# Tuning a nanobody against a plant metal-dependent hydrolase

The target is a metal-dependent protein hydrolase from flowering plants (Mesangiospermae), or possibly one domain of it. Its binding site combines several strands with neighboring loops. Every structure and binding outcome described here is computed rather than measured.

Target sequence: LWQWKLHLFELEQELKTDPLTKYVLYEDERSKGWRVQAVSVAPDRFESRKALPEKWRGMRDDELSKETGIPGCVFIHMSGFIGGNKTYEGALEMARAALKC

Starting nanobody: QVQLQESGGGLVQAGGSLRVSCAASGRDAYNLVMAWFRQAPGKEREFLAAMTLQGITKYGDSVRGRFTISRDYAKNSVDLQLDGLRPEDTAVYYCAAVNRARPPASESEYSYWGQGTQVTVSS

Folding the sequences together gives this model.
Amino acid sequence: LWQWKLHLFELEQELKTDPLTKYVLYEDERSKGWRVQAVSVAPDRFESRKALPEKWRGMRDDELSKETGIPGCVFIHMSGFIGGNKTYEGALEMARAALKC
Amino acid sequence: QVQLQESGGGLVQAGGSLRVSCAASGRDAYNLVMAWFRQAPGKEREFLAAMTLQGITKYGDSVRGRFTISRDYAKNSVDLQLDGLRPEDTAVYYCAAVNRARPPASESEYSYWGQGTQVTVSS
Repeated sequence: LWQWKLHLFELEQELKTDPLTKYVLYEDERSKGWRVQAVSVAPDRFESRKALPEKWRGMRDDELSKETGIPGCVFIHMSGFIGGNKTYEGALEMARAALKC
Repeated sequence: QVQLQESGGGLVQAGGSLRVSCAASGRDAYNLVMAWFRQAPGKEREFLAAMTLQGITKYGDSVRGRFTISRDYAKNSVDLQLDGLRPEDTAVYYCAAVNRARPPASESEYSYWGQGTQVTVSS
């Protein structure tokens, strides 16, 4: 997982992408749920390019699903670093909604 | 304000395994390095392992290969899997935390501490 971060930054430098990627989606092997994780500003920094929205941070399950309007939400970490949904489609919707904030 | 709550301690036979967990809560519990220390009777606290929010780990030399730190973002918790336990692993295991980007190994660099959970390994 950490290895994809190095590859992403190298690719972005080679391609000179703009706008830069804000979120990555991946399946959590333990729970089989999906994660939406904010990409850091640089490989050696922990600051997110665009942290998940403040209004959702620390919320979980049905409360979060109601607030976002997206079924299957599991959580948004209080840092905004990462969130989760039971399905890929839900995680993708969370990422899209977060981009509009 | 950060509150740390350890769980999972207990009595286990030598050679056995145990998992201890630490949940962080409170207004400032959002960007924490979380770590495990232990203290056996008559000894100084010993660094075991730490993990940053982003998953960067550091391990103490004495437990490398036997103990594994992992993080559960949904629960805002950190676990330490204790494998191959020996009677000399008997100690109180403490969770600690600090708002830092890198995982320090010195106990003096940690701002928040749990109450500890007892792990006892019988022969």

Numbering runs sequentially along each chain, without an antibody numbering scheme.

At the start, all three of the nanobody's binding loops (CDRs) reach the site. Its Asn31, Gln54 and Ala101 gather around target Phe46, while its Leu53 and Gln54 meet target Phe81. Binder Tyr30 rests on target Met78 and Ser79. The framework also joins in, through Tyr73, Ala74 and Asn76.

Each step modifies the baseline, meaning the best design so far, and is judged against it. Changes are always in the binder.

## 1. Position 56

If isoleucine 56 is changed to leucine, predicted binding stays about flat. Isoleucine at this CDR2 position has no stable partner, whereas leucine reaches target Trp2. The added hydrophobic contact brings no clear benefit, and the baseline stays.

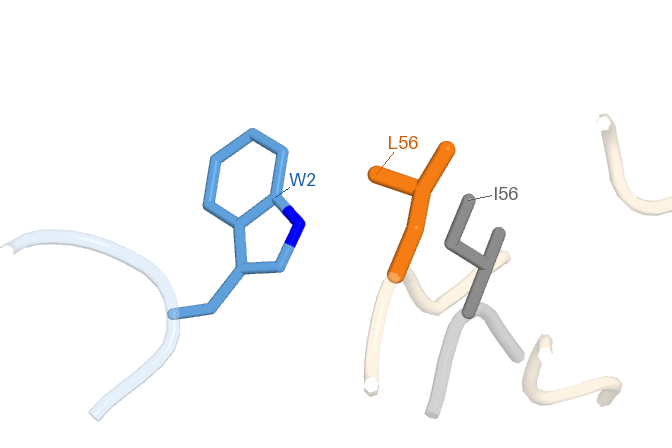
Isoleucine 56 to leucine beside target Trp2, with the old side chain in gray, the new one in orange and target residues in blue. The close-ups each come from a single predicted structure, whose polar contacts are dashed; some don't hold up in repeat predictions, and the text doesn't count them.

## 2. Positions 30, 54 and 105

Should we change tyrosine 30 to glycine, glutamine 54 to arginine and alanine 105 to threonine, recognition of the target is predicted to improve.

In CDR2, Arg54 keeps glutamine's packing against target Phe46 and Phe81 and its hydrogen bond to the Phe46 backbone. It adds hydrogen bonds to the target's Ala38 backbone and Ser48, and lies against Ser40. Gly30 gives up most of tyrosine's contact, and position 105 has no lasting contact either way.

Arginine's reach and multiple hydrogen-bond donors plausibly outweigh the nearby positive charge of target Lys5, though this step cannot separate the changes. All three enter the baseline.

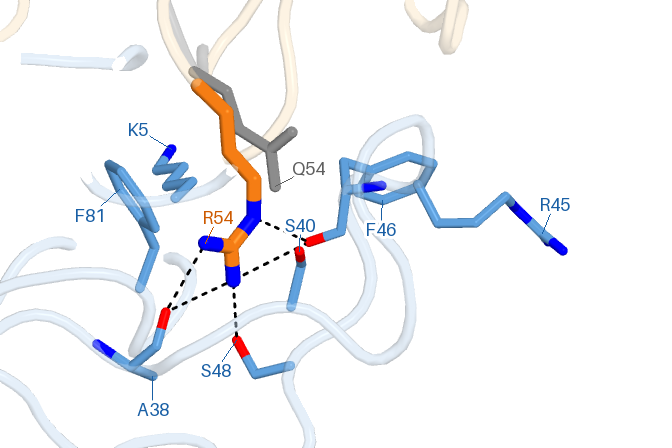
Glutamine 54 to arginine among target Lys5, Ala38, Ser40, Phe46, Ser48 and Phe81.

## 3. Positions 29, 30 and 54

Here changing alanine 29 to serine, glycine 30 to tyrosine and arginine 54 to threonine lowers predicted binding. Thr54 still touches both target phenylalanines, and its backbone bonds to target Lys5, but arginine's hydrogen bonds disappear. Ser29 loses a faint contact, and binder Thr52 replaces Asn31 against target Phe46. Tyr30 regains its original packing, apparently without making up the difference. The baseline holds.

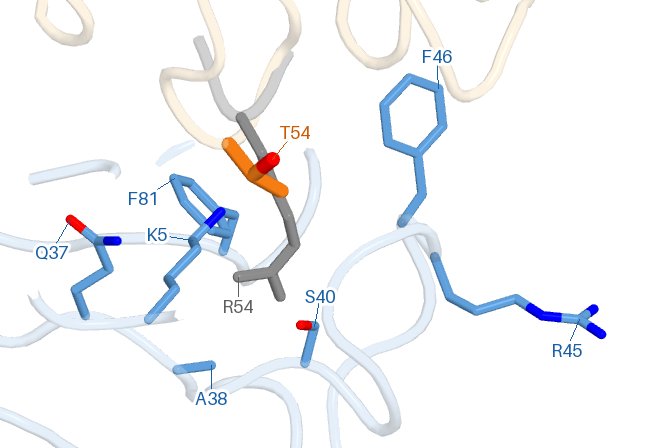
Arginine 54 to threonine near target Lys5, Ala38, Phe46 and Phe81.

## 4. Position 101

When alanine 101 becomes tyrosine, modelled binding persists essentially unchanged. Both side chains at this CDR3 position rest on target Phe46, but the variant loses a salt bridge between binder Arg102 and target Asp44. That loss may cancel whatever the larger ring offers, and the change is not kept.

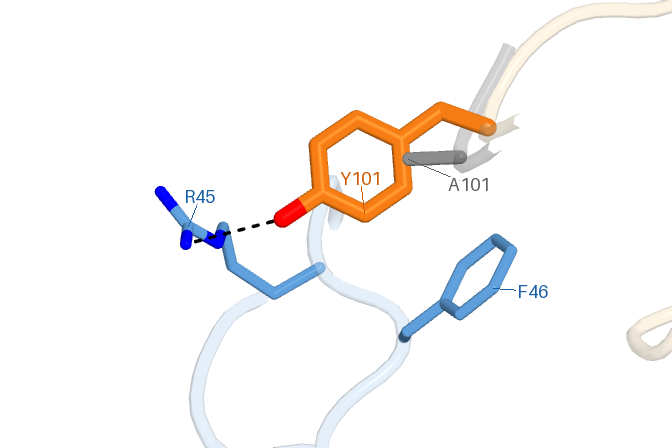
Alanine 101 to tyrosine beside target Arg45 and Phe46.

## 5. Positions 29, 53 and 54

The variant with alanine 29 to proline, leucine 53 to tyrosine and arginine 54 to glutamate is predicted to be strongly affinity-lowering. No reliable binding arrangement emerges, so the new contacts are unknown. Glutamate cannot supply arginine's hydrogen-bond donors, but a stiffer CDR1 or a bulkier residue against target Phe81 could also hurt. None is carried forward.

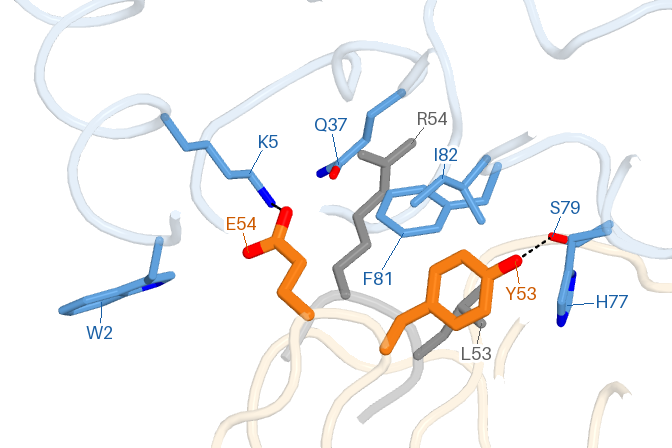
Arginine 54 to glutamate and leucine 53 to tyrosine, with target Lys5, His77, Ser79 and Phe81.

## 6. Position 99

If asparagine 99 is changed to arginine, binding is expected to stay level. Neither residue at this CDR3 position makes consistent contact with the target, so the new charge seems to find no partner. The baseline is unchanged.

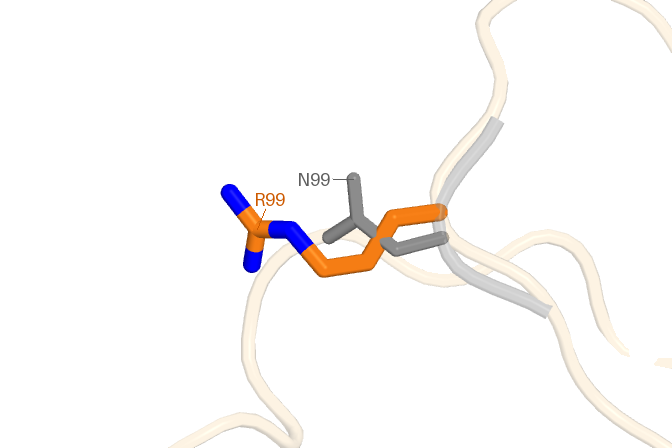
Asparagine 99 to arginine, with no target residue close enough to draw.

## 7. Position 54

Should arginine 54 become leucine, predicted recognition deteriorates. Leucine preserves the packing against target Phe46 and Phe81, but loses the hydrogen bonds and the contact with target Ser40. This single change suggests that hydrophobic packing is only part of arginine's contribution, and that its polar tip matters. Arg54 stays.

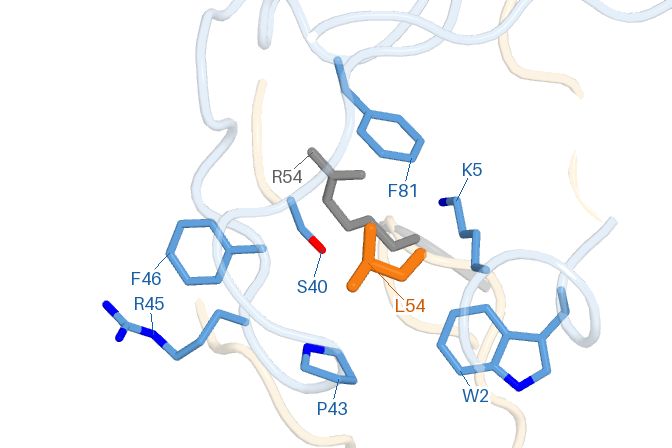
Arginine 54 to leucine near target Lys5, Ser40, Phe46 and Phe81.

## 8. Positions 29, 53 and 101

Here changing alanine 29 to threonine, leucine 53 to alanine and alanine 101 to serine sharply lowers computed binding. The nanobody cannot be placed with confidence. Trimming Leu53 probably removes hydrophobic cover from target Phe81, although the two new polar groups may share responsibility. The baseline stands.

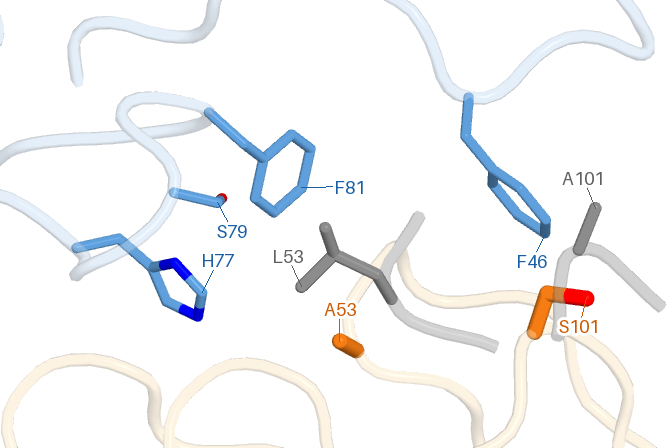
Leucine 53 to alanine and alanine 101 to serine, with target Phe46, His77, Ser79 and Phe81.

## 9. Positions 31, 53 and 102

When we change asparagine 31 to serine, leucine 53 to phenylalanine and arginine 102 to leucine, binding is expected to weaken. Phe53 reaches target His77 and Ser79 as well as Phe81, and binder Ser70 gains a hydrogen bond to target Arg30.

However, Ser31 only grazes target Phe46, Leu102 cannot form the salt bridge to target Asp44, and binder Tyr73 leaves target His77. The losses appear to outweigh the gains, and the changes are dropped.

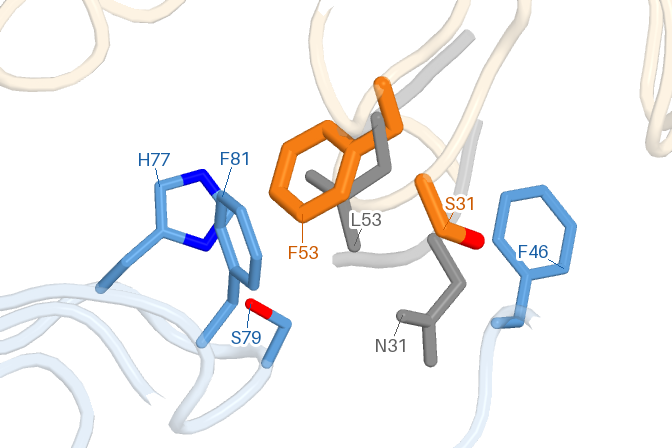
Leucine 53 to phenylalanine and asparagine 31 to serine, with target Phe46, His77, Ser79 and Phe81.

## 10. Positions 33, 101 and 104

The variant with valine 33 to serine, alanine 101 to tyrosine and proline 104 to glycine is predicted to be strongly affinity-enhancing. Tyr101 spreads across target Asp44, Arg45 and Phe46, where alanine meets only Phe46. Ser33 newly brushes that ring, while position 104 remains without a stable contact. Elsewhere, binder Leu53 takes over from Arg54 in packing against target Phe46, and binder Asn76 gains target Met78.

The same tyrosine is neutral alone in step 4, so context matters. A smaller residue at 33 or a more flexible CDR3 may let it settle without sacrificing the Arg102 salt bridge. All three changes join the baseline.

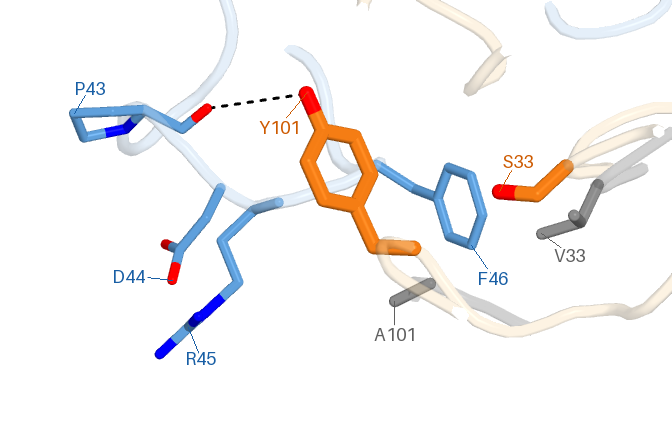
Alanine 101 to tyrosine and valine 33 to serine, with target Pro43, Asp44, Arg45 and Phe46.

## 11. Position 53

If leucine 53 is changed to glutamate, predicted binding goes down steeply. Leucine contacts both target Phe46 and Phe81, whereas the variant has no dependable placement. Burying a negative charge against two aromatic rings is likely to be costly. Leu53 stays.

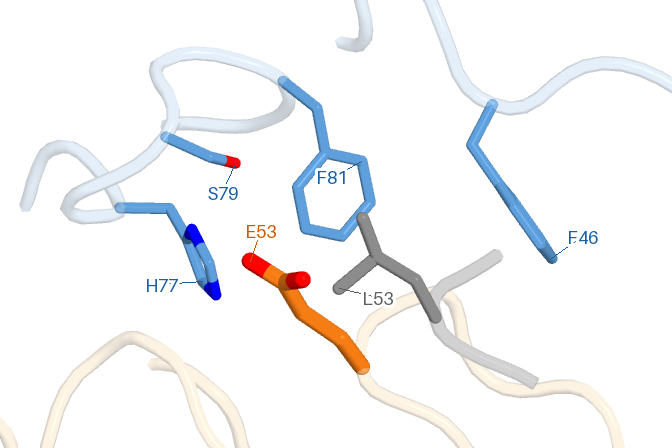
Leucine 53 to glutamate, with target Phe46, His77, Ser79 and Phe81.

## 12. Position 56

Should isoleucine 56 become glycine, modelled recognition improves. Neither residue holds a stable contact with the target, so the contacts do not explain the gain. Glycine might allow CDR2 a more comfortable backbone shape. Gly56 enters the baseline.

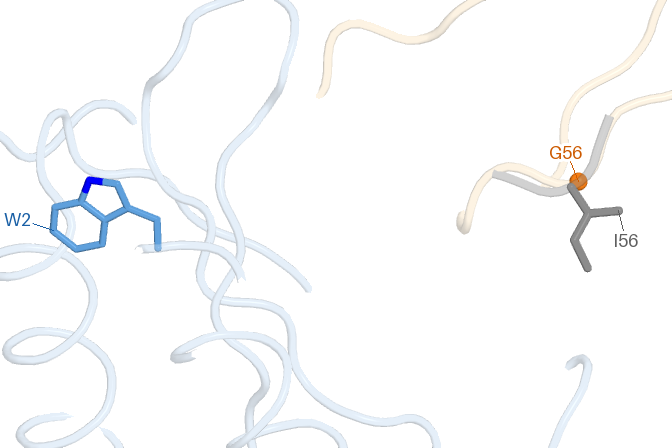
Isoleucine 56 to glycine near target Trp2.

## 13. Positions 32, 53 and 101

Here changing leucine 32 to isoleucine, leucine 53 to arginine and tyrosine 101 to threonine greatly lowers predicted binding. The complex is too uncertain to assign contacts. Leu32 only skims target Phe46 in the baseline, so likelier causes are the charge at position 53 and the loss of tyrosine's broad surface. The baseline holds.

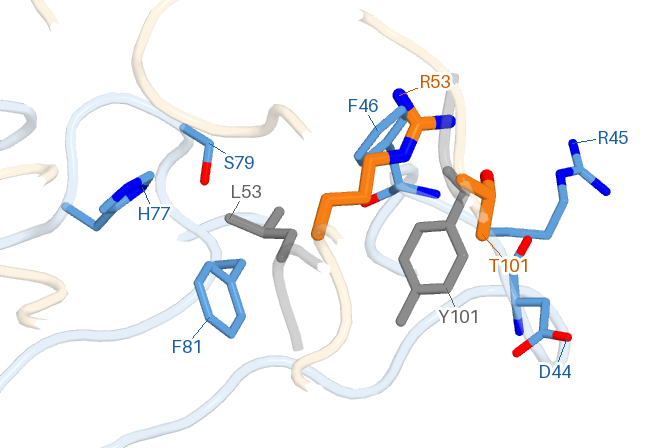
Leucine 53 to arginine and tyrosine 101 to threonine, overlaid on the earlier design's pose, with target Asp44, Arg45, Phe46 and Phe81.

## 14. Positions 30, 54 and 101

When we change glycine 30 to tyrosine, arginine 54 to glutamine and tyrosine 101 to serine, computed binding weakens dramatically. No trustworthy arrangement is found. Two changes restore starting residues, and the third removes the ring covering target Asp44 through Phe46. Losing that ring along with arginine's reach plausibly loosens two anchors at once. None is kept.

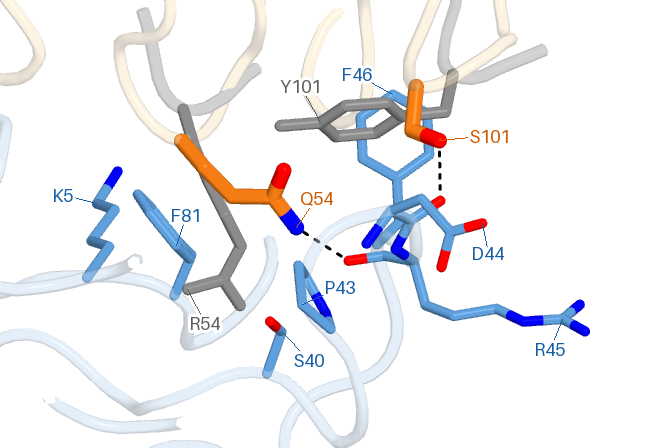
Arginine 54 to glutamine and tyrosine 101 to serine, with target Ser40, Asp44, Arg45, Phe46 and Phe81.

## 15. Position 31

Changing asparagine 31 to glycine is predicted to be strongly affinity-lowering. In CDR1, Asn31 sits against target Phe46, which glycine hardly reaches. A hydrogen bond gained between the binder's Ala74 backbone and target Arg60 does not compensate. Lost packing is a likely cause, and consecutive glycines at 30 and 31 may also make the loop too mobile. Asn31 stays.

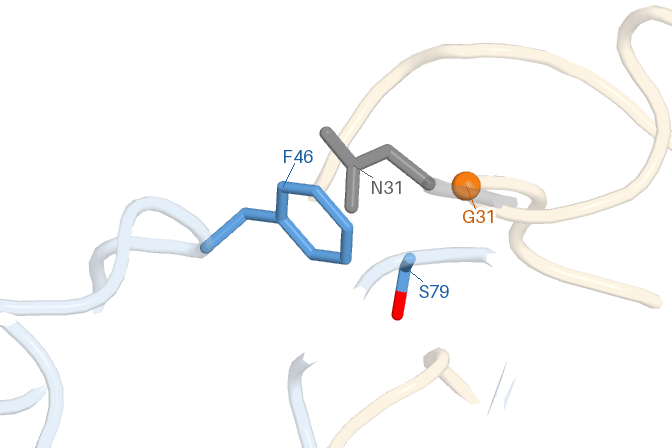
Asparagine 31 to glycine near target Phe46 and Ser79.

## 16. Positions 30, 53 and 99

If we change glycine 30 to serine, leucine 53 to glutamate and asparagine 99 to glutamate, predicted binding falls far below the baseline. The binding geometry is unresolved. Gly30 and Asn99 touch the target only lightly in the baseline, and Glu53 alone causes a large drop in step 11, so it could account for this one. The changes are discarded.

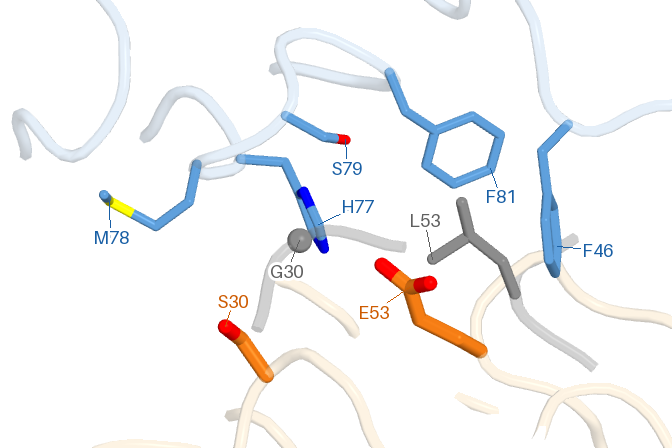
Leucine 53 to glutamate and glycine 30 to serine, with target Phe46, His77, Met78, Ser79 and Phe81.

## What this target wants from a binder

The best design is the baseline from step 12, which has a confidently modelled interface and is predicted to bind far better than the start. It carries Gly30, Ser33, Arg54, Gly56, Tyr101, Gly104 and Thr105.

Final sequence: QVQLQESGGGLVQAGGSLRVSCAASGRDAGNLSMAWFRQAPGKEREFLAAMTLRGGTKYGDSVRGRFTISRDYAKNSVDLQLDGLRPEDTAVYYCAAVNRYRPGTSESEYSYWGQGTQVTVSS

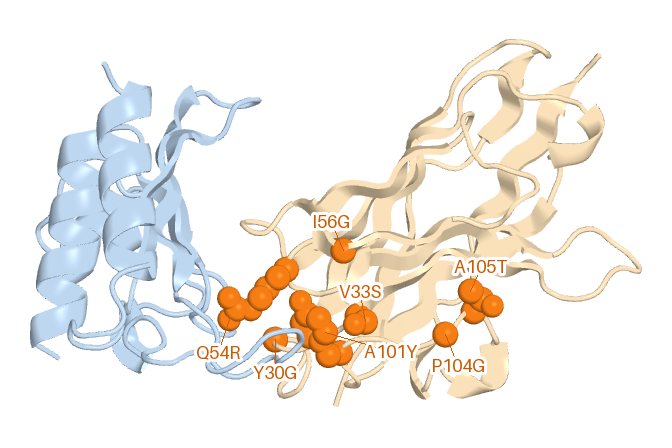
The whole final complex, with the target in pale blue, the binder in pale orange and side chains that differ from the start as orange spheres.

The predictions favor a binder that surrounds target Phe46 and Phe81. Binder position 53 suits a hydrophobic leucine touching both rings, while Asn31 supplies further packing against Phe46. Position 54 suits a long hydrogen-bond donor, with arginine reaching target Ser48 and the backbone of Ala38 and Phe46.

In CDR3, the favored arrangement lays Tyr101 across target Asp44 through Phe46 and pairs Arg102 with Asp44. The gain with tyrosine appears only alongside Ser33 and Gly104, so the three are best kept together. Glycine is favored at 56 despite having no stable contact. Framework Tyr73, Ala74 and Asn76 cover the patch around target Phe75 and His77, though no step tests them.

The predictions argue against a charge at 53, a shorter replacement for Arg54 and glycine at 31. More tentatively, because these changes come only in combinations, they also disfavor shrinking Tyr101 or replacing Arg102 with an uncharged residue.